Designing a minibinder against bis(5'-nucleosyl)-tetraphosphatase

The target is bis(5'-nucleosyl)-tetraphosphatase [asymmetrical] from Ecdysozoa.

Target sequence: MVVKAAGLVIYRKLAGKIEFLLLQASYPPHHWTPPKGHVDPGEDEWQAAIRETKEEANITKEQLTIHEDCHETLFYEAKGKPKSVKYWLAKLNNPDDVQLSHEHQNWKWCELEDAIKIADYAEMGSLLRKFSAFLAGF

Starting binder: SLEEIEKKRKKAFKIFKKASSIFDRYMESGEKDKKAAKEGFELMRDFFREVGLEEKADEAQALLGKPFSEQRKVMDKFIDDFWATLLDLVLALQ

A model of the two together, with the target as the first chain:
Amino acid sequence: MVVKAAGLVIYRKLAGKIEFLLLQASYPPHHWTPPKGHVDPGEDEWQAAIRETKEEANITKEQLTIHEDCHETLFYEAKGKPKSVKYWLAKLNNPDDVQLSHEHQNWKWCELEDAIKIADYAEMGSLLRKFSAFLAGF
Amino acid sequence: SLEEIEKKRKKAFKIFKKASSIFDRYMESGEKDKKAAKEGFELMRDFFREVGLEEKADEAQALLGKPFSEQRKVMDKFIDDFWATLLDLVLALQ
């Protein structure tokens, strides 16, 4: 049984630069990921991604343009259980004001190469390259 | 010409969408969808060939003749190489 999570890879366009939002978990080993969380009973991945983004970064759907046709599912195993995280790409339209929940201790807006390095997870690196190709082609 | 660049950009988008669909099927299956894996290596082979990365194309072709277990071991690396190459291509068209 695959444990499902969902999230949004949020970017902003500031002074001509594309920057991605990463949040640092409060718990060891303090991984950096986009906002994400488990899909709750009664919701789908899309709803979970939006809910978790509001809960973890205080960024609402109304502040976002979500690219419905740009998404990627990452698959991995944690503690012997298969897990997946589906991410959509989303633009933050207005000046941001990230407010963290207790589950995260820091955030950072990162250009592509820094985001890949900080996330330090090969499949997230591939995802960020894919999403960057989408943005460069639009 | 601007016309030629736009044609290349549209082609890159078709490849992006097709690859995205195939790789999503593969990942959503928990890396168990053998048909999606085959389709993925076929698409990546053709793409690498078209952009002149002959060694990568030959490697993808060789993997089409291998058991799924071997394909699965290297799928993540090929997908990463694919997206990195497509990104470079699209940036060059700007």

Every structure and binding outcome here comes from prediction, and none has been measured.

Round 1 makes the substitution F16L in the starting binder, our initial reference. Phe16, in helix 1, rests against the target's Lys130 and Phe134. The change is predicted to be very harmful. No reliable binding pose emerges, perhaps because leucine cannot cover the surface that a flat aromatic ring does.

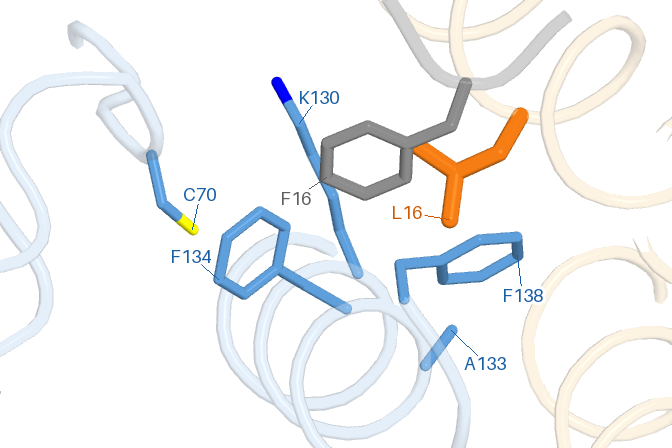
F16L, with the old side chain gray, the new one orange, and target residues, including Lys130 and Phe134, blue. The close-ups each come from a single predicted structure, whose polar contacts are dashed; a bond that most other predictions lack is treated as absent in the text.

Round 2 tries M27Q in helix 1, where methionine only grazes the target's Thr73 and Phe75. The variant outperforms in silico and becomes the reference. Gln27 settles against Phe75, while the binder's Val90 gains contact with target Ala133 and its Glu28 leaves Thr73. An amide may suit this partly polar strand better than methionine does.

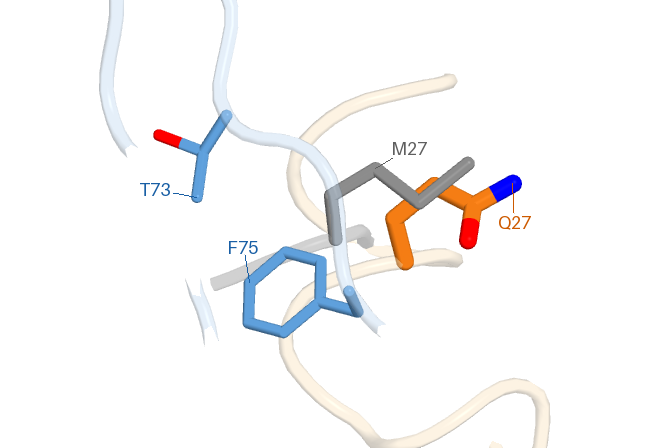
M27Q beside the target's Thr73 and Phe75.

Round 3 moves to helix 4 with L87F. Leu87 lies against the target's Ser132 and Ala133. This substitution is predicted to be strongly deleterious. The complex can no longer be modelled with confidence, and the ring is probably too bulky to sit so near the target helix.

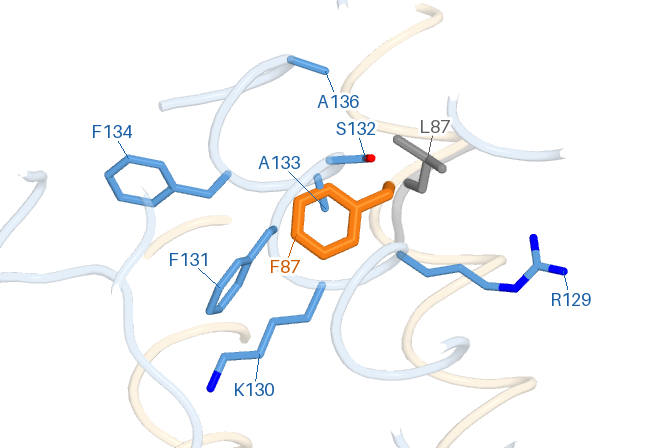
L87F laid onto the reference pose, with target residues including Ser132 and Ala133.

In round 4, E28D shortens a helix 1 side chain that now leans on the target's Phe75. The result is inferior by the score. Asp28 hardly reaches the ring, and since the charge is unchanged, lost length is the likely cause.

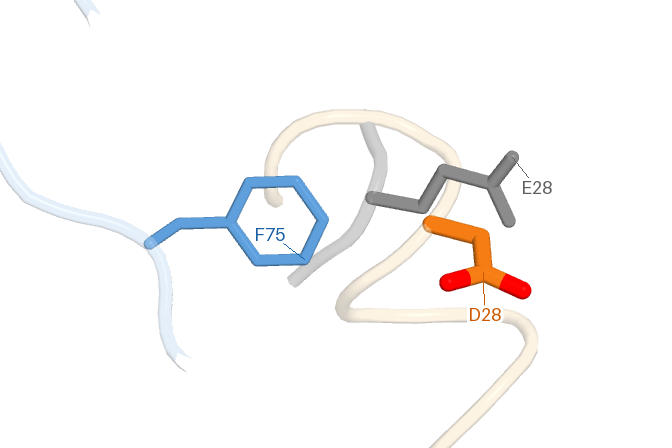
E28D next to the target's Phe75.

Round 5 tests F16V. In the current reference, Phe16 touches the target's Lys130, Phe134 and Phe138. Valine underperforms badly in silico. It yields no dependable pose, plausibly because a short, branched side chain cannot span these residues.

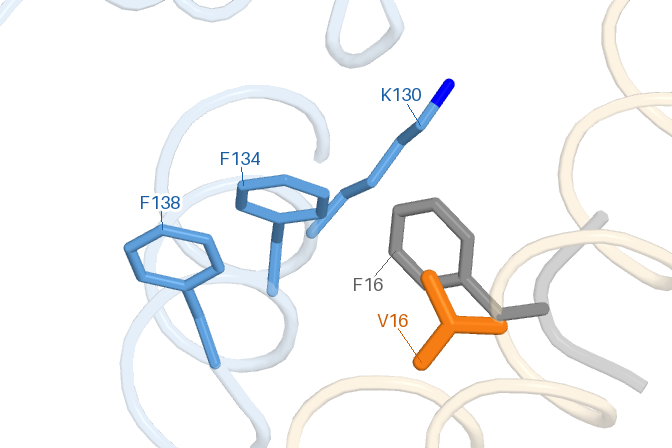
F16V among the target's Lys130, Phe134 and Phe138.

Round 6 introduces V90I in helix 4, where valine nestles among the target's Ala133, Ala136, Gly137 and Phe138. By the score, the variant is far inferior. Ile90 keeps only the two alanines, and the binder's Ala12 also loses Phe138, although its Phe16 gains Ala133. One extra carbon may be enough to push the target's last residues away.

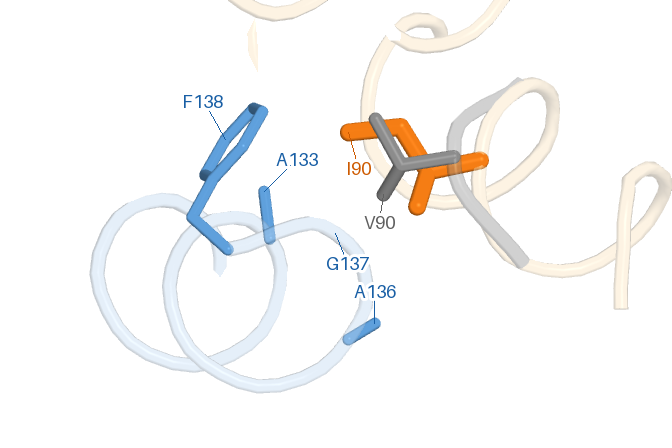
V90I with the target's Ala133, Ala136, Gly137 and Phe138.

Round 7 makes W83Q in helix 4. The tryptophan stretches across the target's Ser126, Arg129 and Lys130. Replacing it is predicted to be severely harmful. The binder has no convincing placement, which suggests that the broad indole matters as a platform for the long arginine and lysine side chains.

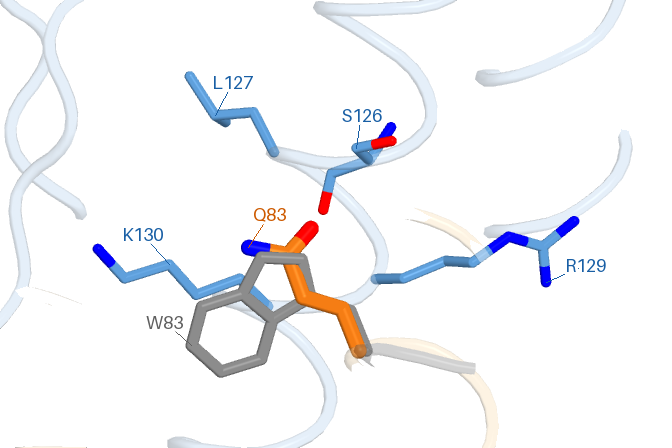
W83Q superimposed on the reference pose, near the target's Ser126, Arg129 and Lys130.

Round 8 tries L87V, trimming the leucine that meets the target's Ser132 and Ala133. The substitution is predicted to be roughly neutral, and the reference stands. The pose shifts so that Val87 touches target Arg129, Lys130 and Ala133. Helix 1 lets go of target Phe138 but makes other contacts, including a hydrogen bond from its Arg9 to the backbone of target Ala136. Gains and losses appear to cancel.

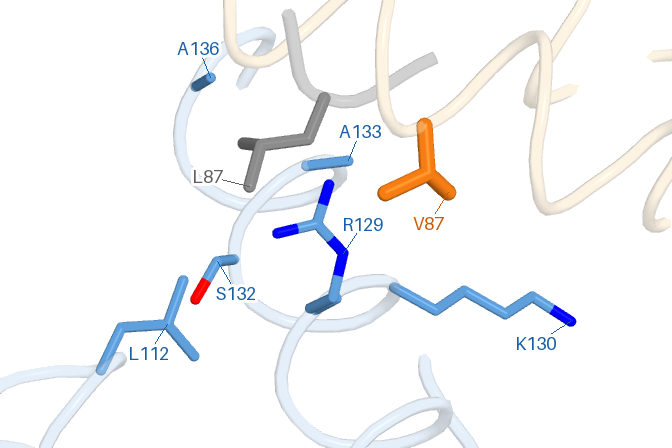
L87V amid the target's Arg129, Lys130, Ser132 and Ala133.

In round 9, F13S replaces a helix 1 ring that sits against the target's Phe134 and Phe138. It underperforms by a wide margin in silico. Ser13 retains only Phe138, and a small polar group presumably leaves this aromatic cluster poorly filled.

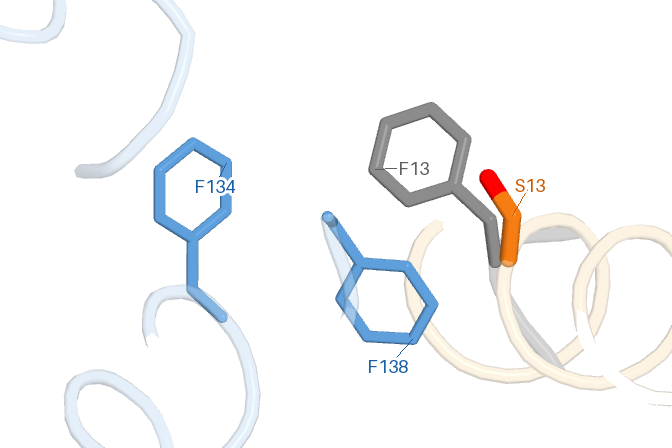
F13S facing the target's Phe134 and Phe138.

Round 10 applies F16S to the ring that contacts the target's Lys130, Phe134 and Phe138. The effect is predicted to be highly deleterious, and no trustworthy pose results. Leucine, valine and serine fare alike, so this position seems to need aromatic size and shape beyond simple hydrophobicity.

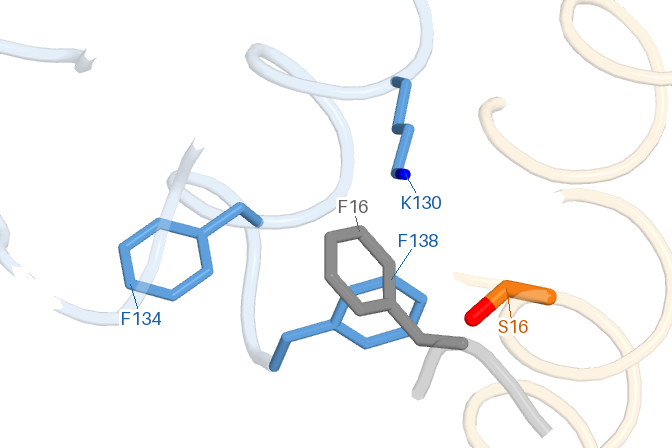
F16S with the target's Lys130, Phe134 and Phe138.

Round 11 is L87N, placing an amide where leucine touches the target's Ser132 and Ala133. This design is greatly inferior by the score. Its placement on the target is uncertain. Asparagine is close to leucine in size, so the cost probably lies in burying a polar group.

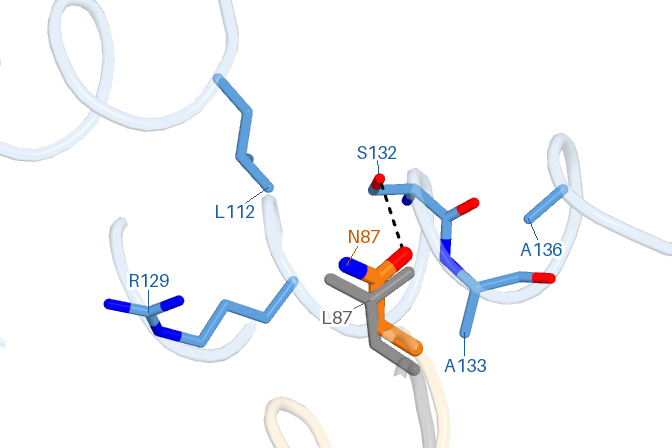
L87N near the target's Arg129, Ser132 and Ala133.

Round 12 makes Q94D in the binder's terminal loop, where glutamine forms a hydrogen bond to the backbone of target Ala136. The variant heavily underperforms in silico. Asp94 holds no lasting contact, likely because it is shorter and cannot donate a hydrogen bond to a backbone carbonyl.

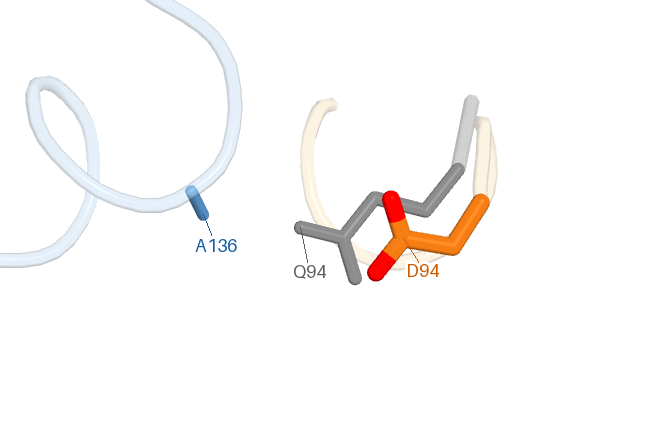
Q94D beside the target's Ala136.

Round 13 reverses a charge with E31K, at a loop residue that has no consistent partner on the target. The substitution is predicted to be beneficial, and it joins M27Q in the reference. Lys31 forms a salt bridge with target Glu123, an attraction that glutamate could not offer and the probable source of the gain.

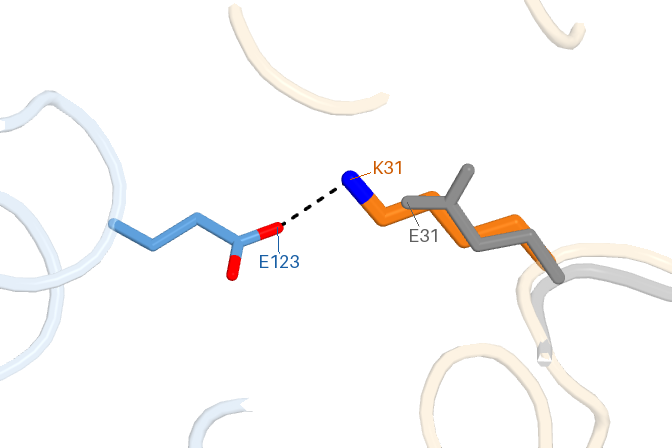
E31K and the target's Glu123.

Round 14 tests A12L in helix 1, where alanine touches the target's Phe138. It is predicted to be harmless but brings no clear gain, so the reference keeps alanine. Leu12 still meets only Phe138, while contacts elsewhere reshuffle, mostly around target Thr73 and Phe75. The extra bulk seems to find little more to cover.

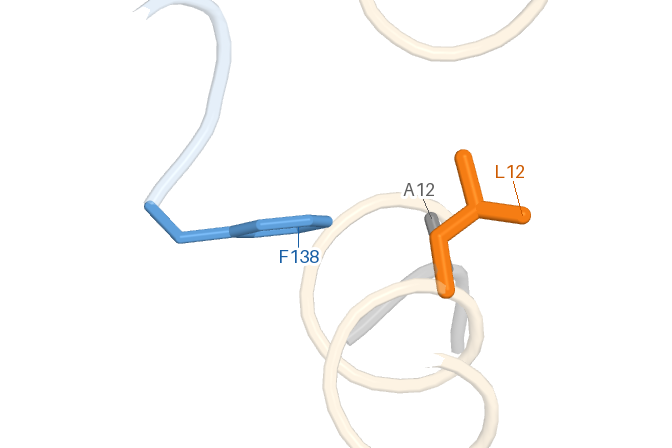
A12L next to the target's Phe138.

In round 15, L87R exchanges the leucine against the target's Ser132 and Ala133 for a long, charged residue. The change is predicted to be very harmful. Arg87 keeps both neighbours and adds a hydrogen bond to Ser132. However, the binder's Asp80 loses its salt bridge to target Arg129, and its Trp83 and Gln27 part from target Ser126 and Phe75, respectively. The new bond apparently cannot repay that disruption.

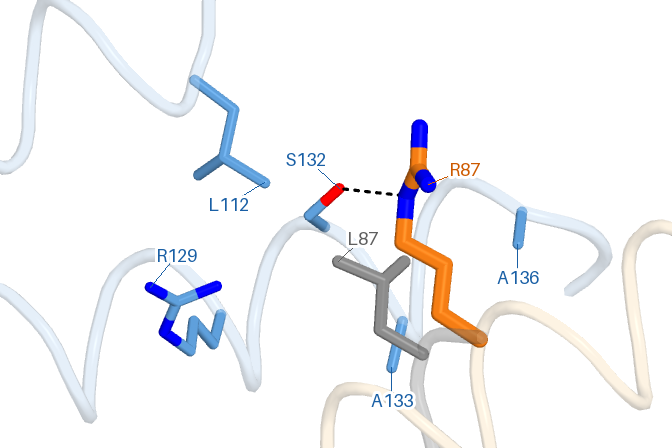
L87R among the target's Arg129, Ser132 and Ala133.

Round 16 makes D76A in helix 4, where aspartate lies close to another acid, the target's Glu123. The variant is superior by the score and becomes the reference. Ala76 rests against Glu123. The binder's Gln27 trades its packing against target Phe75 for hydrogen bonds to that residue's backbone and to Glu123, while its Glu28 moves from Phe75 to target Thr73. Relief of charge repulsion probably allows this polar network to form.

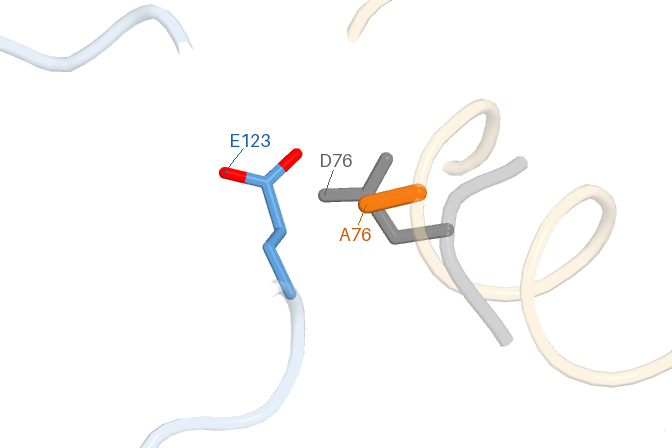
D76A beside the target's Glu123.

The best design overall carries M27Q, E31K and D76A. It far outperforms the start in silico, and its interface is confidently predicted.

Final binder: SLEEIEKKRKKAFKIFKKASSIFDRYQESGKKDKKAAKEGFELMRDFFREVGLEEKADEAQALLGKPFSEQRKVMAKFIDDFWATLLDLVLALQ

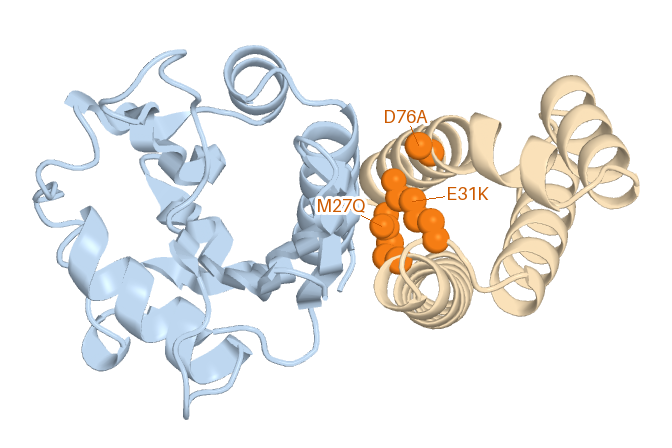
The whole final complex, with the target pale blue, the binder pale orange, and the side chains of M27Q, E31K and D76A as orange spheres.

The predictions favor a binder that covers the target's last helix and tail with aromatic rings: Phe13 and Phe16 against target Phe134 and Phe138, and Trp83 across target Ser126, Arg129 and Lys130. Beside these they prefer closely fitted aliphatic residues, with leucine or valine at binder position 87 and valine at 90, and a glutamine at 94 that can bond to the target backbone. Around the target's Glu123 and Phe75, they favor an amide at binder position 27, the reach of glutamate at 28, a positive charge at 31 and a small uncharged residue at 76. They argue against shrinking the aromatic residues, putting bulky or polar groups at 87, enlarging 90 even to isoleucine, and placing acids at 94 or at the two positions, 31 and 76, that face the target's Glu123.